# Minibinder variants against a PadR family transcriptional regulator

The target was a PadR family transcriptional regulator.

Target sequence: MKGERMIILRGLLPVFVSFIIYKRGKRARAADIVKDLQCLYGKPIPKSLVFTTLKRLIRYGVVEKETDGNRTFYILNEDGEVFLIRHIEILKNLNVVIQKVIKEMENNG

Starting binder sequence: MTPAQEFIRAARADIRELRRIVRARLVNAAGYDVFVNFQAIHGVLVLIATRPEDKRAARRLGREGDRLWRRFERLPVN

In silico complex, binder last:
């Protein structure tokens, strides 16, 4: 089984992209977001997936787009910080569940 | 209660909230947040559901979530 869809867990991309912007001082370029996301996943991530995620974050008021000369920056705003904080606990719980599943599969009694 | 059953219960609660959000036309960061939460929970549920009844519940929840999302994204942002 390829499992490529499961590895990305596309439902978490808005959270991970917001986290990456936060870690870069709440302001980041798309290229840096792609780079950090690929580092996080340990594999190449399509740029189009990152831009689609950013468009949704902008549309719903989590991220703002800023142009400074020829450079475009993505800003995590105050609502975006609240968005990210609320999802940190979800990430913690997901990690616990994933570890339990992996351990059960490895031990499969 | 198994992890799958816990996630089914959580996903059902999110679906109830999503219905309320769509009906109230709450197309903002707070409304979007509940969709993101549902997507994360449902994504894991699909991975961990092994029993046929849990798989059926996950599929049903997925279809309802997709239907609500399509309605949500057609609404104007507030």

All structures and binding outcomes were predicted by computation, and none was measured.

## The Tyr60 region and the Val97 patch

In round 1, Y32T greatly diminished predicted binding relative to the starting design. Binder Tyr32, in helix 2, had rested against target Tyr60 and Phe83, whereas the variant could not be placed reliably on the target. Threonine was probably too short to replace a ring that reached both aromatic residues. The starting design remained the current lead.

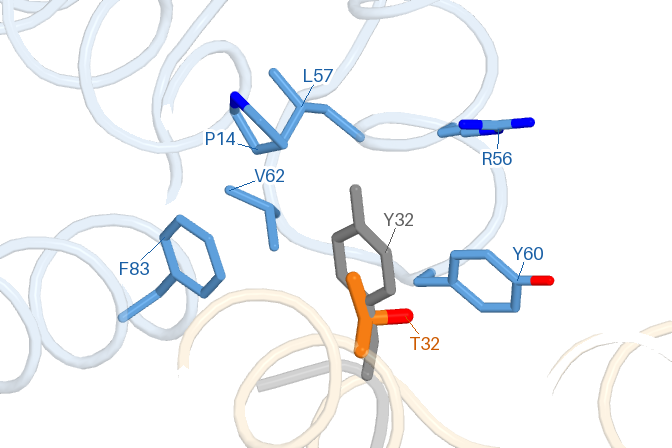
Y32T overlaid on the earlier pose, with the old side chain in gray, the new one in orange and target residues, including Tyr60 and Phe83, in blue. Here and below, any dashes link polar atoms that lie close in one sampled model; some don't hold up in repeat predictions, and the text doesn't count them.

Introduced in round 2, I48T was predicted to impair binding severely. Binder Ile48, further along helix 2, had touched target Val97 and Val101, and no dependable complex emerged with threonine. A smaller, more polar side chain was presumably a poor partner for these nonpolar valines.

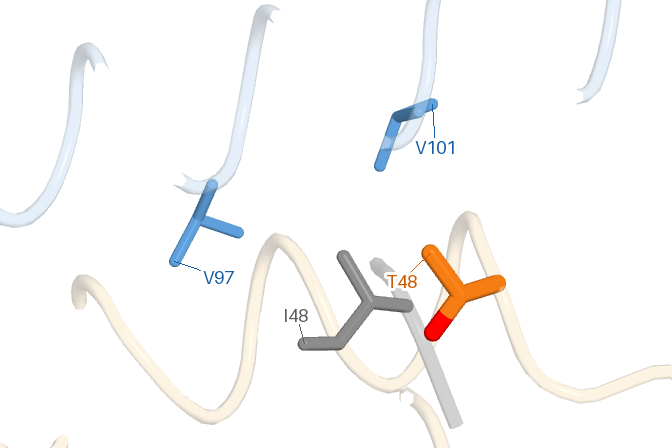
I48T beside target Val97 and Val101.

The E73Y variant of round 3 showed sharply reduced binding in the model. Binder Glu73, in helix 3, had formed a backbone hydrogen bond with target Arg59, and the variant's placement was uncertain. Tyrosine could in principle make the same bond, so that contact did not explain the loss, although the added bulk or missing charge may have mattered.

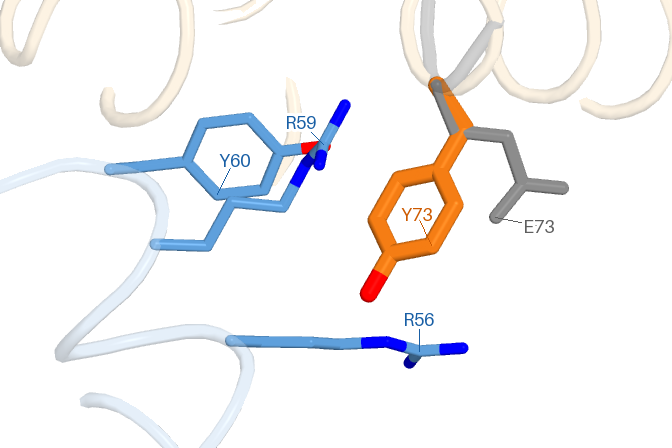
E73Y superimposed on the earlier pose, with target Arg56, Arg59 and Tyr60.

In round 4, the F72V variant was expected to bind far less tightly than the current lead. Binder Phe72, also in helix 3, had lain against target Tyr60, and valine yielded no convincing bound arrangement. It probably lacked the reach to cover the target's ring.

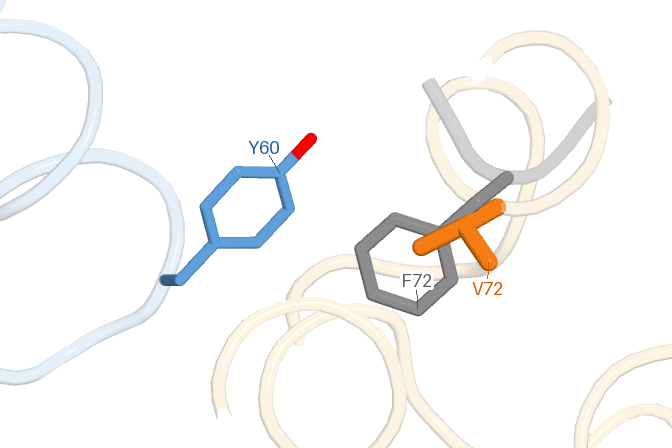
F72V overlaid on the earlier pose next to target Tyr60.

With V27I in round 5, predicted binding fell steeply. Binder Val27 had contacted target Tyr60 from a loop, but the isoleucine variant could not be positioned with confidence. The edit added only a methylene group, suggesting limited room at this site, though no reliable structure was available to confirm a clash.

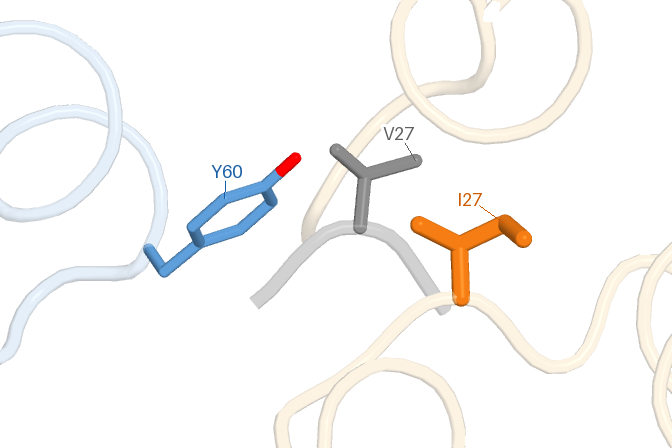
V27I beside target Tyr60.

## Helix 2 near target His87, and the Arg59 edge

Introduced together in round 6, F7V/V36Y/N37M greatly impaired modelled binding. Binder Phe7, in helix 1, had met target Leu94 and Val97. In helix 2, binder Val36 had sat against target Pro14, Phe83 and His87, and binder Asn37 against target Ile90. The variant gave no trustworthy complex. Lost nonpolar surface at position 7 and crowding at position 36 were both plausible, but no single edit could be blamed.

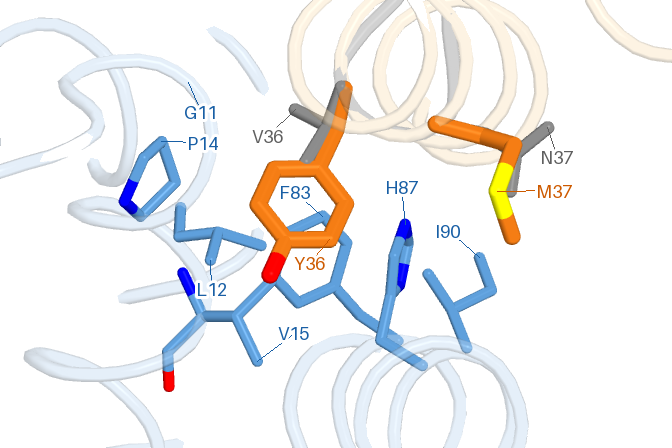
V36Y/N37M laid over the earlier pose, with target residues including Pro14, Phe83, His87 and Ile90.

The A40W variant of round 7 showed essentially unchanged predicted binding. Binder Ala40, in helix 2, had touched only target Leu12. Tryptophan reached target Gly11, Leu12, Val15, Leu91 and Leu94 and hydrogen-bonded to the Gly11 backbone. The site appeared to accept a larger residue, but the cost of fitting a rigid indole may have offset the new contacts. The edit was not kept.

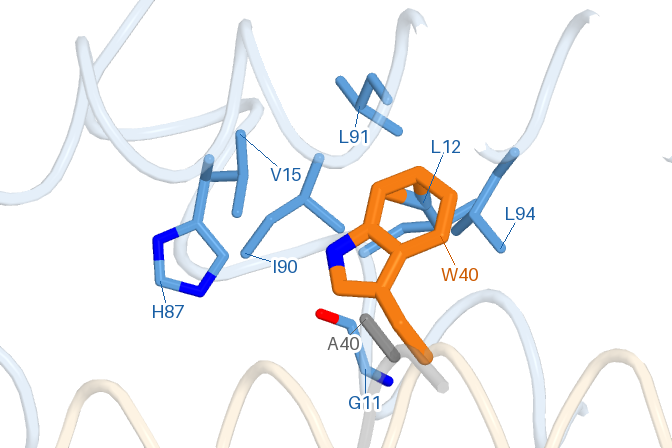
A40W among target Gly11, Leu12, Val15, Leu91 and Leu94.

In round 8, A30W/Y32V/D33M was expected to leave the binder much weaker than the current lead. Binder Ala30 had only grazed target Arg86, while binder Tyr32 had engaged target Tyr60 and Phe83. Binder Asp33 had formed a salt bridge with target Arg86 and a hydrogen bond with target His87. No reliable placement was found for the variant. The result agreed with the earlier loss of the Tyr32 ring, although either of the other helix 2 edits could have contributed.

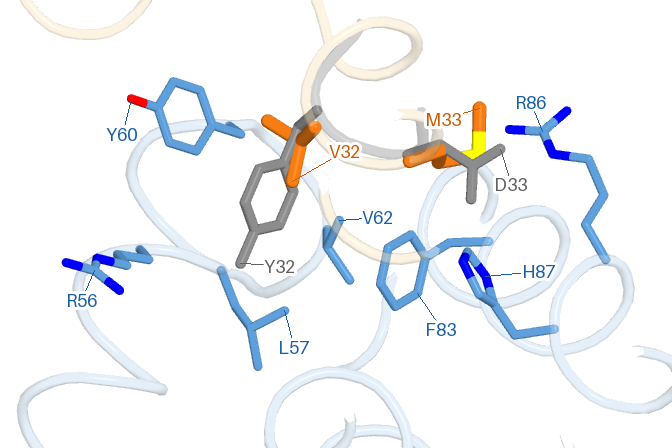
Y32V/D33M on the earlier pose, with target residues including Tyr60, Phe83, Arg86 and His87.

In round 9, D33S enhanced predicted binding. Serine gave up the aspartate's salt bridge but hydrogen-bonded to target Arg86, stayed against target Phe83 and made a backbone hydrogen bond with target His87. A small neutral side chain may have been easier to bury here than a carboxylate, which is costly to strip of water. The D33S variant became the current lead.

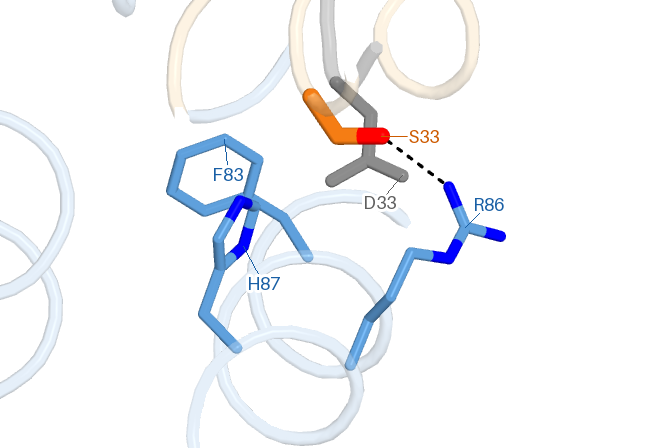
D33S with target Phe83, Arg86 and His87.

Added to this lead in round 10, E73I impaired computed binding. The backbone hydrogen bond to target Arg59 persisted, so the contacts offered no direct explanation. Both isoleucine and tyrosine removed a negative charge near target Arg56 and Arg59, suggesting that this basic edge preferred glutamate.

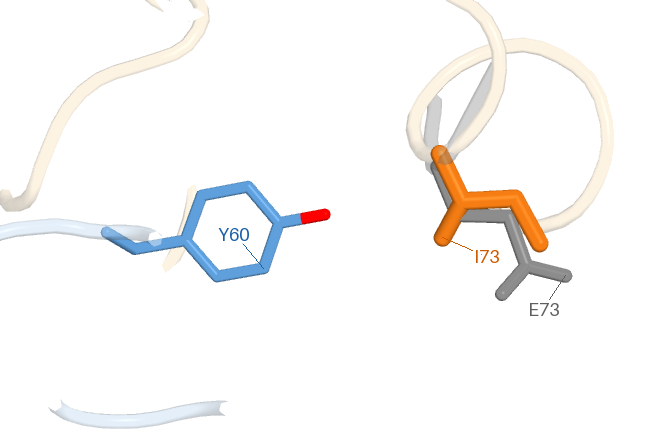
E73I near target Tyr60.

## The surface around target Gly11 and Leu12

The G43Q variant of round 11 showed about the same predicted binding as the current lead. Binder Gly43, in helix 2, had made only glancing contact with target Ile7 and Ile8. Glutamine lay against target Leu9 and hydrogen-bonded to the backbone of target Arg10 and Gly11. These bonds may have merely replaced bonds to water, and glycine was retained.

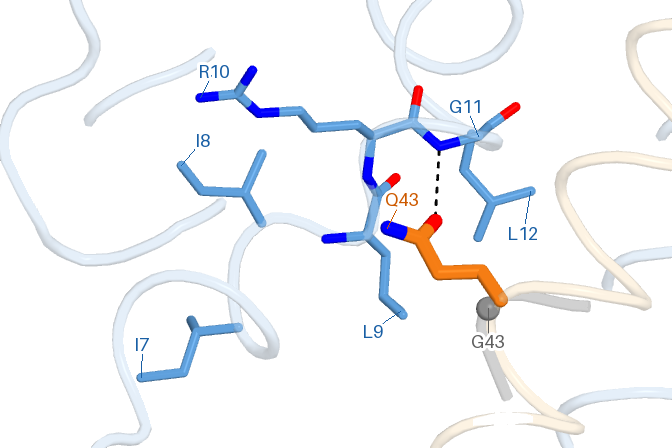
G43Q alongside the target segment from Ile7 to Leu12.

In round 12, the V36M variant was expected to bind less tightly than the current lead. Methionine preserved the valine's contacts with target Pro14 and His87 but lost target Phe83. Binder Ser33 also lost its hydrogen bond to target Arg86, while binder Glu73 gained a salt bridge with target Arg56. Compact valine seemed to fit better than a longer side chain, a reading compatible with the tyrosine-containing variant of round 6.

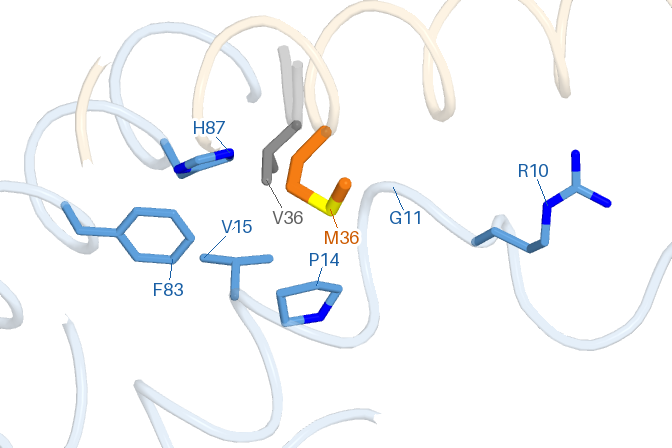
V36M among target residues including Pro14, Phe83 and His87.

With A40L in round 13, predicted binding was enhanced. Leucine extended the alanine's contact with target Leu12 to target Gly11 and Leu91. Elsewhere, binder Asp66 and Glu73 gained salt bridges with target Arg10 and Arg56, respectively, while binder Ser33 lost its contact with target Phe83 and its hydrogen bond to target Arg86. Leucine probably filled this nonpolar site more comfortably than tryptophan, although the two were tested on different leads. The current lead now carried D33S/A40L.

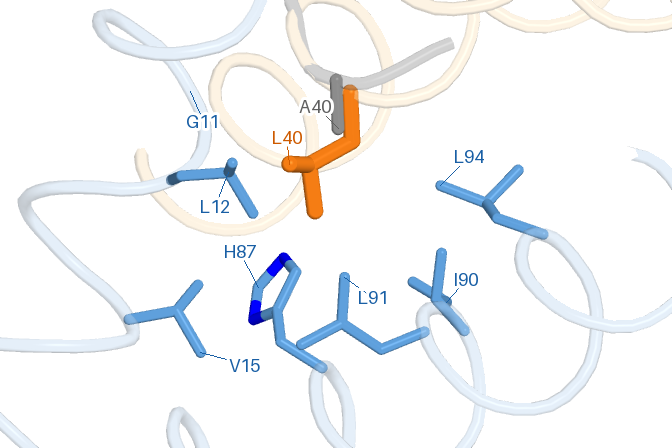
A40L among target residues including Gly11, Leu12 and Leu91.

## The interface rim and the target surface from Arg86 to Val101

Introduced in round 14, V27S had no clear effect on modelled binding and was not retained. Serine only brushed target Tyr60, against which valine had rested, and binder Pro3 lost contact with target Val101. Taken with V27I, this suggested that the loop position tolerated a smaller side chain more readily than a larger one.

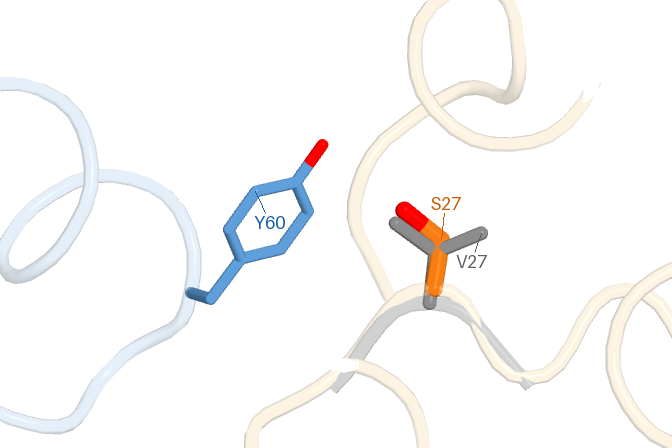
V27S next to target Tyr60.

The V46S variant of round 15 showed little change in predicted binding. Binder Val46, in helix 2, had touched target Glu4, whereas serine made no consistent contact. Binder Val36 gained target Gly11 as a neighbour, and binder Leu47 lost target Ile8. Valine against a charged residue had probably contributed little, and the current lead stood.

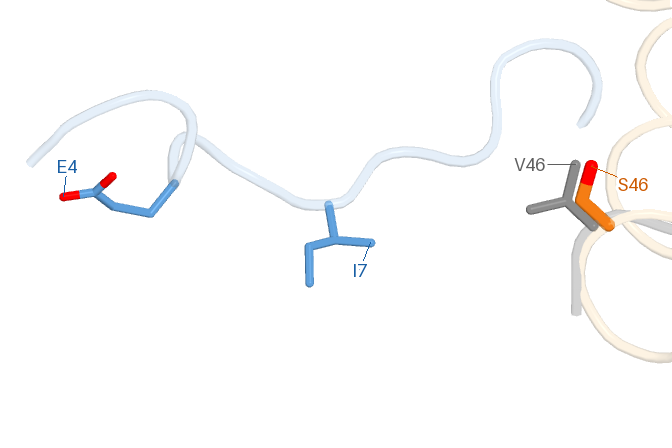
V46S with target Glu4 and Ile7.

In round 16, the V44L variant was expected to bind about as well as the current lead. Both side chains at this helix 2 position met target Leu94 and Ile98. Leucine reached no new partner, although binder Pro3 picked up target Val97. Valine apparently covered the patch adequately and was kept.

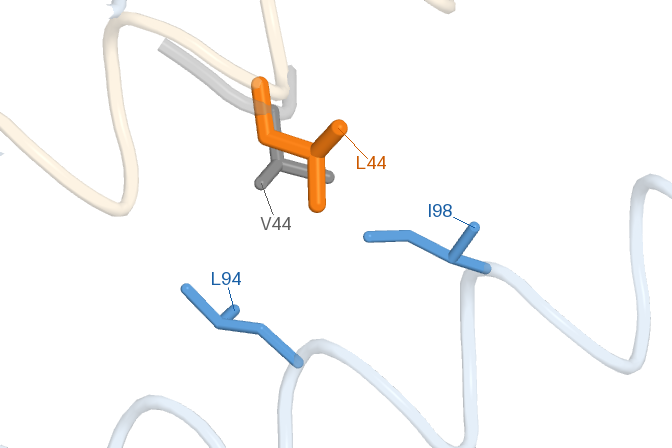
V44L against target Leu94 and Ile98.

In round 17, F7L/N37Q/W69F enhanced predicted binding. Binder Gln37 retained the asparagine's contact with target Ile90 and added a hydrogen bond to target Arg86 and a backbone hydrogen bond with target His87. Binder Leu7 kept target Val97 but lost Leu94, and binder Phe69, in helix 3, kept target Arg56 but lost Tyr60.

Beyond the edited sites, binder Glu6 gained a salt bridge with target Lys100, and binder Val36 and Leu40 reached target Gly11 and His87, respectively. Binder Tyr32 lost contact with target Pro14 and Arg56. The longer amide may have reached polar partners more easily, and the smaller hydrophobic residues may have let the helices settle, but the contributions could not be separated. All three edits were carried forward.

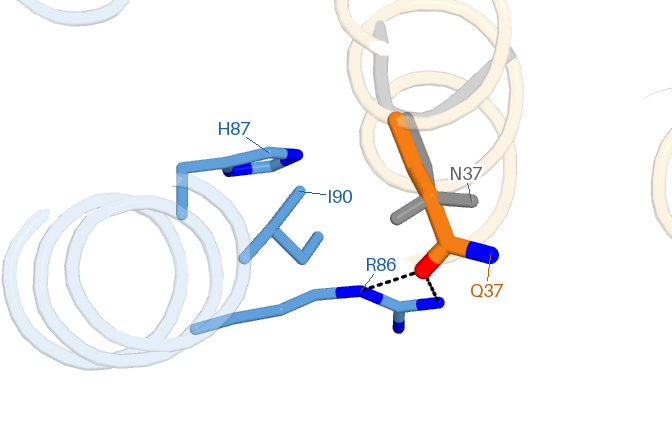
N37Q with target Arg86, His87 and Ile90.

Introduced in round 18, V34W had no appreciable effect on computed binding. Binder Val34, in helix 2, had scarcely reached target Arg86, whereas tryptophan lay against it, and binder Val77 gained contact with target Tyr60. Covering a flexible, probably exposed arginine seemed to add little, and the edit was not adopted.

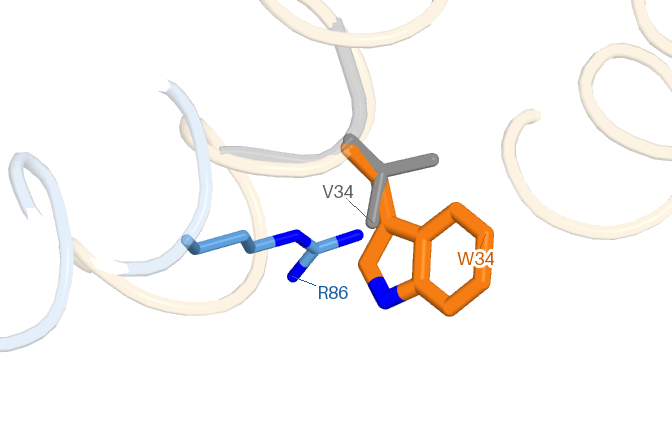
V34W beside target Arg86.

## The complete interface

The best design overall came from round 17. It carried F7L/D33S/N37Q/A40L/W69F, had a confidently modelled interface and was predicted to bind far better than the starting design.

Final binder sequence: MTPAQELIRAARADIRELRRIVRARLVNAAGYSVFVQFQLIHGVLVLIATRPEDKRAARRLGREGDRLFRRFERLPVN

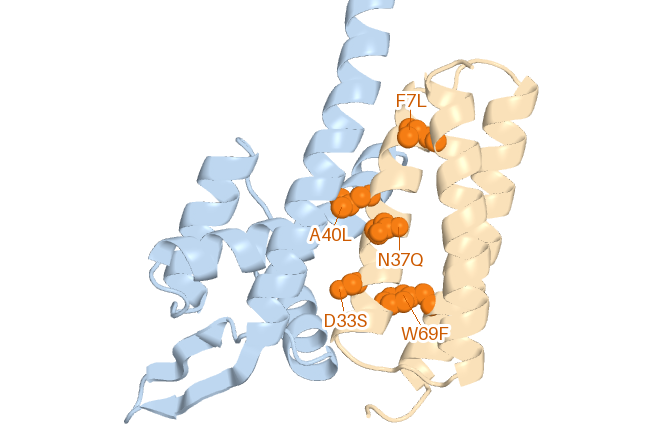
The final complex, with the target in pale blue, the binder in pale orange and side chains differing from the start as orange spheres.

The predictions favored a largely hydrophobic binder face with closely matched side chain sizes. They supported aromatic residues at binder positions 32 and 72 against target Tyr60, compact valine at 36, leucine at 40 against target Leu12 and Leu91, and isoleucine at 48 against target Val101. Either valine or leucine served at binder position 44. Near target Arg86 and His87, they preferred serine to aspartate at binder position 33, and favored glutamine at 37 in combination with leucine at 7 and phenylalanine at 69. Glutamate was preferred at binder position 73, facing the target's arginines.

The predictions argued against shrinking the binder's rings at 32 and 72, placing a small polar residue at 48, enlarging 27 or 36, or replacing the acid at 73 with a hydrophobic residue. Extra contacts alone, as with tryptophan at 34 or 40 and glutamine at 43, brought no predicted gain.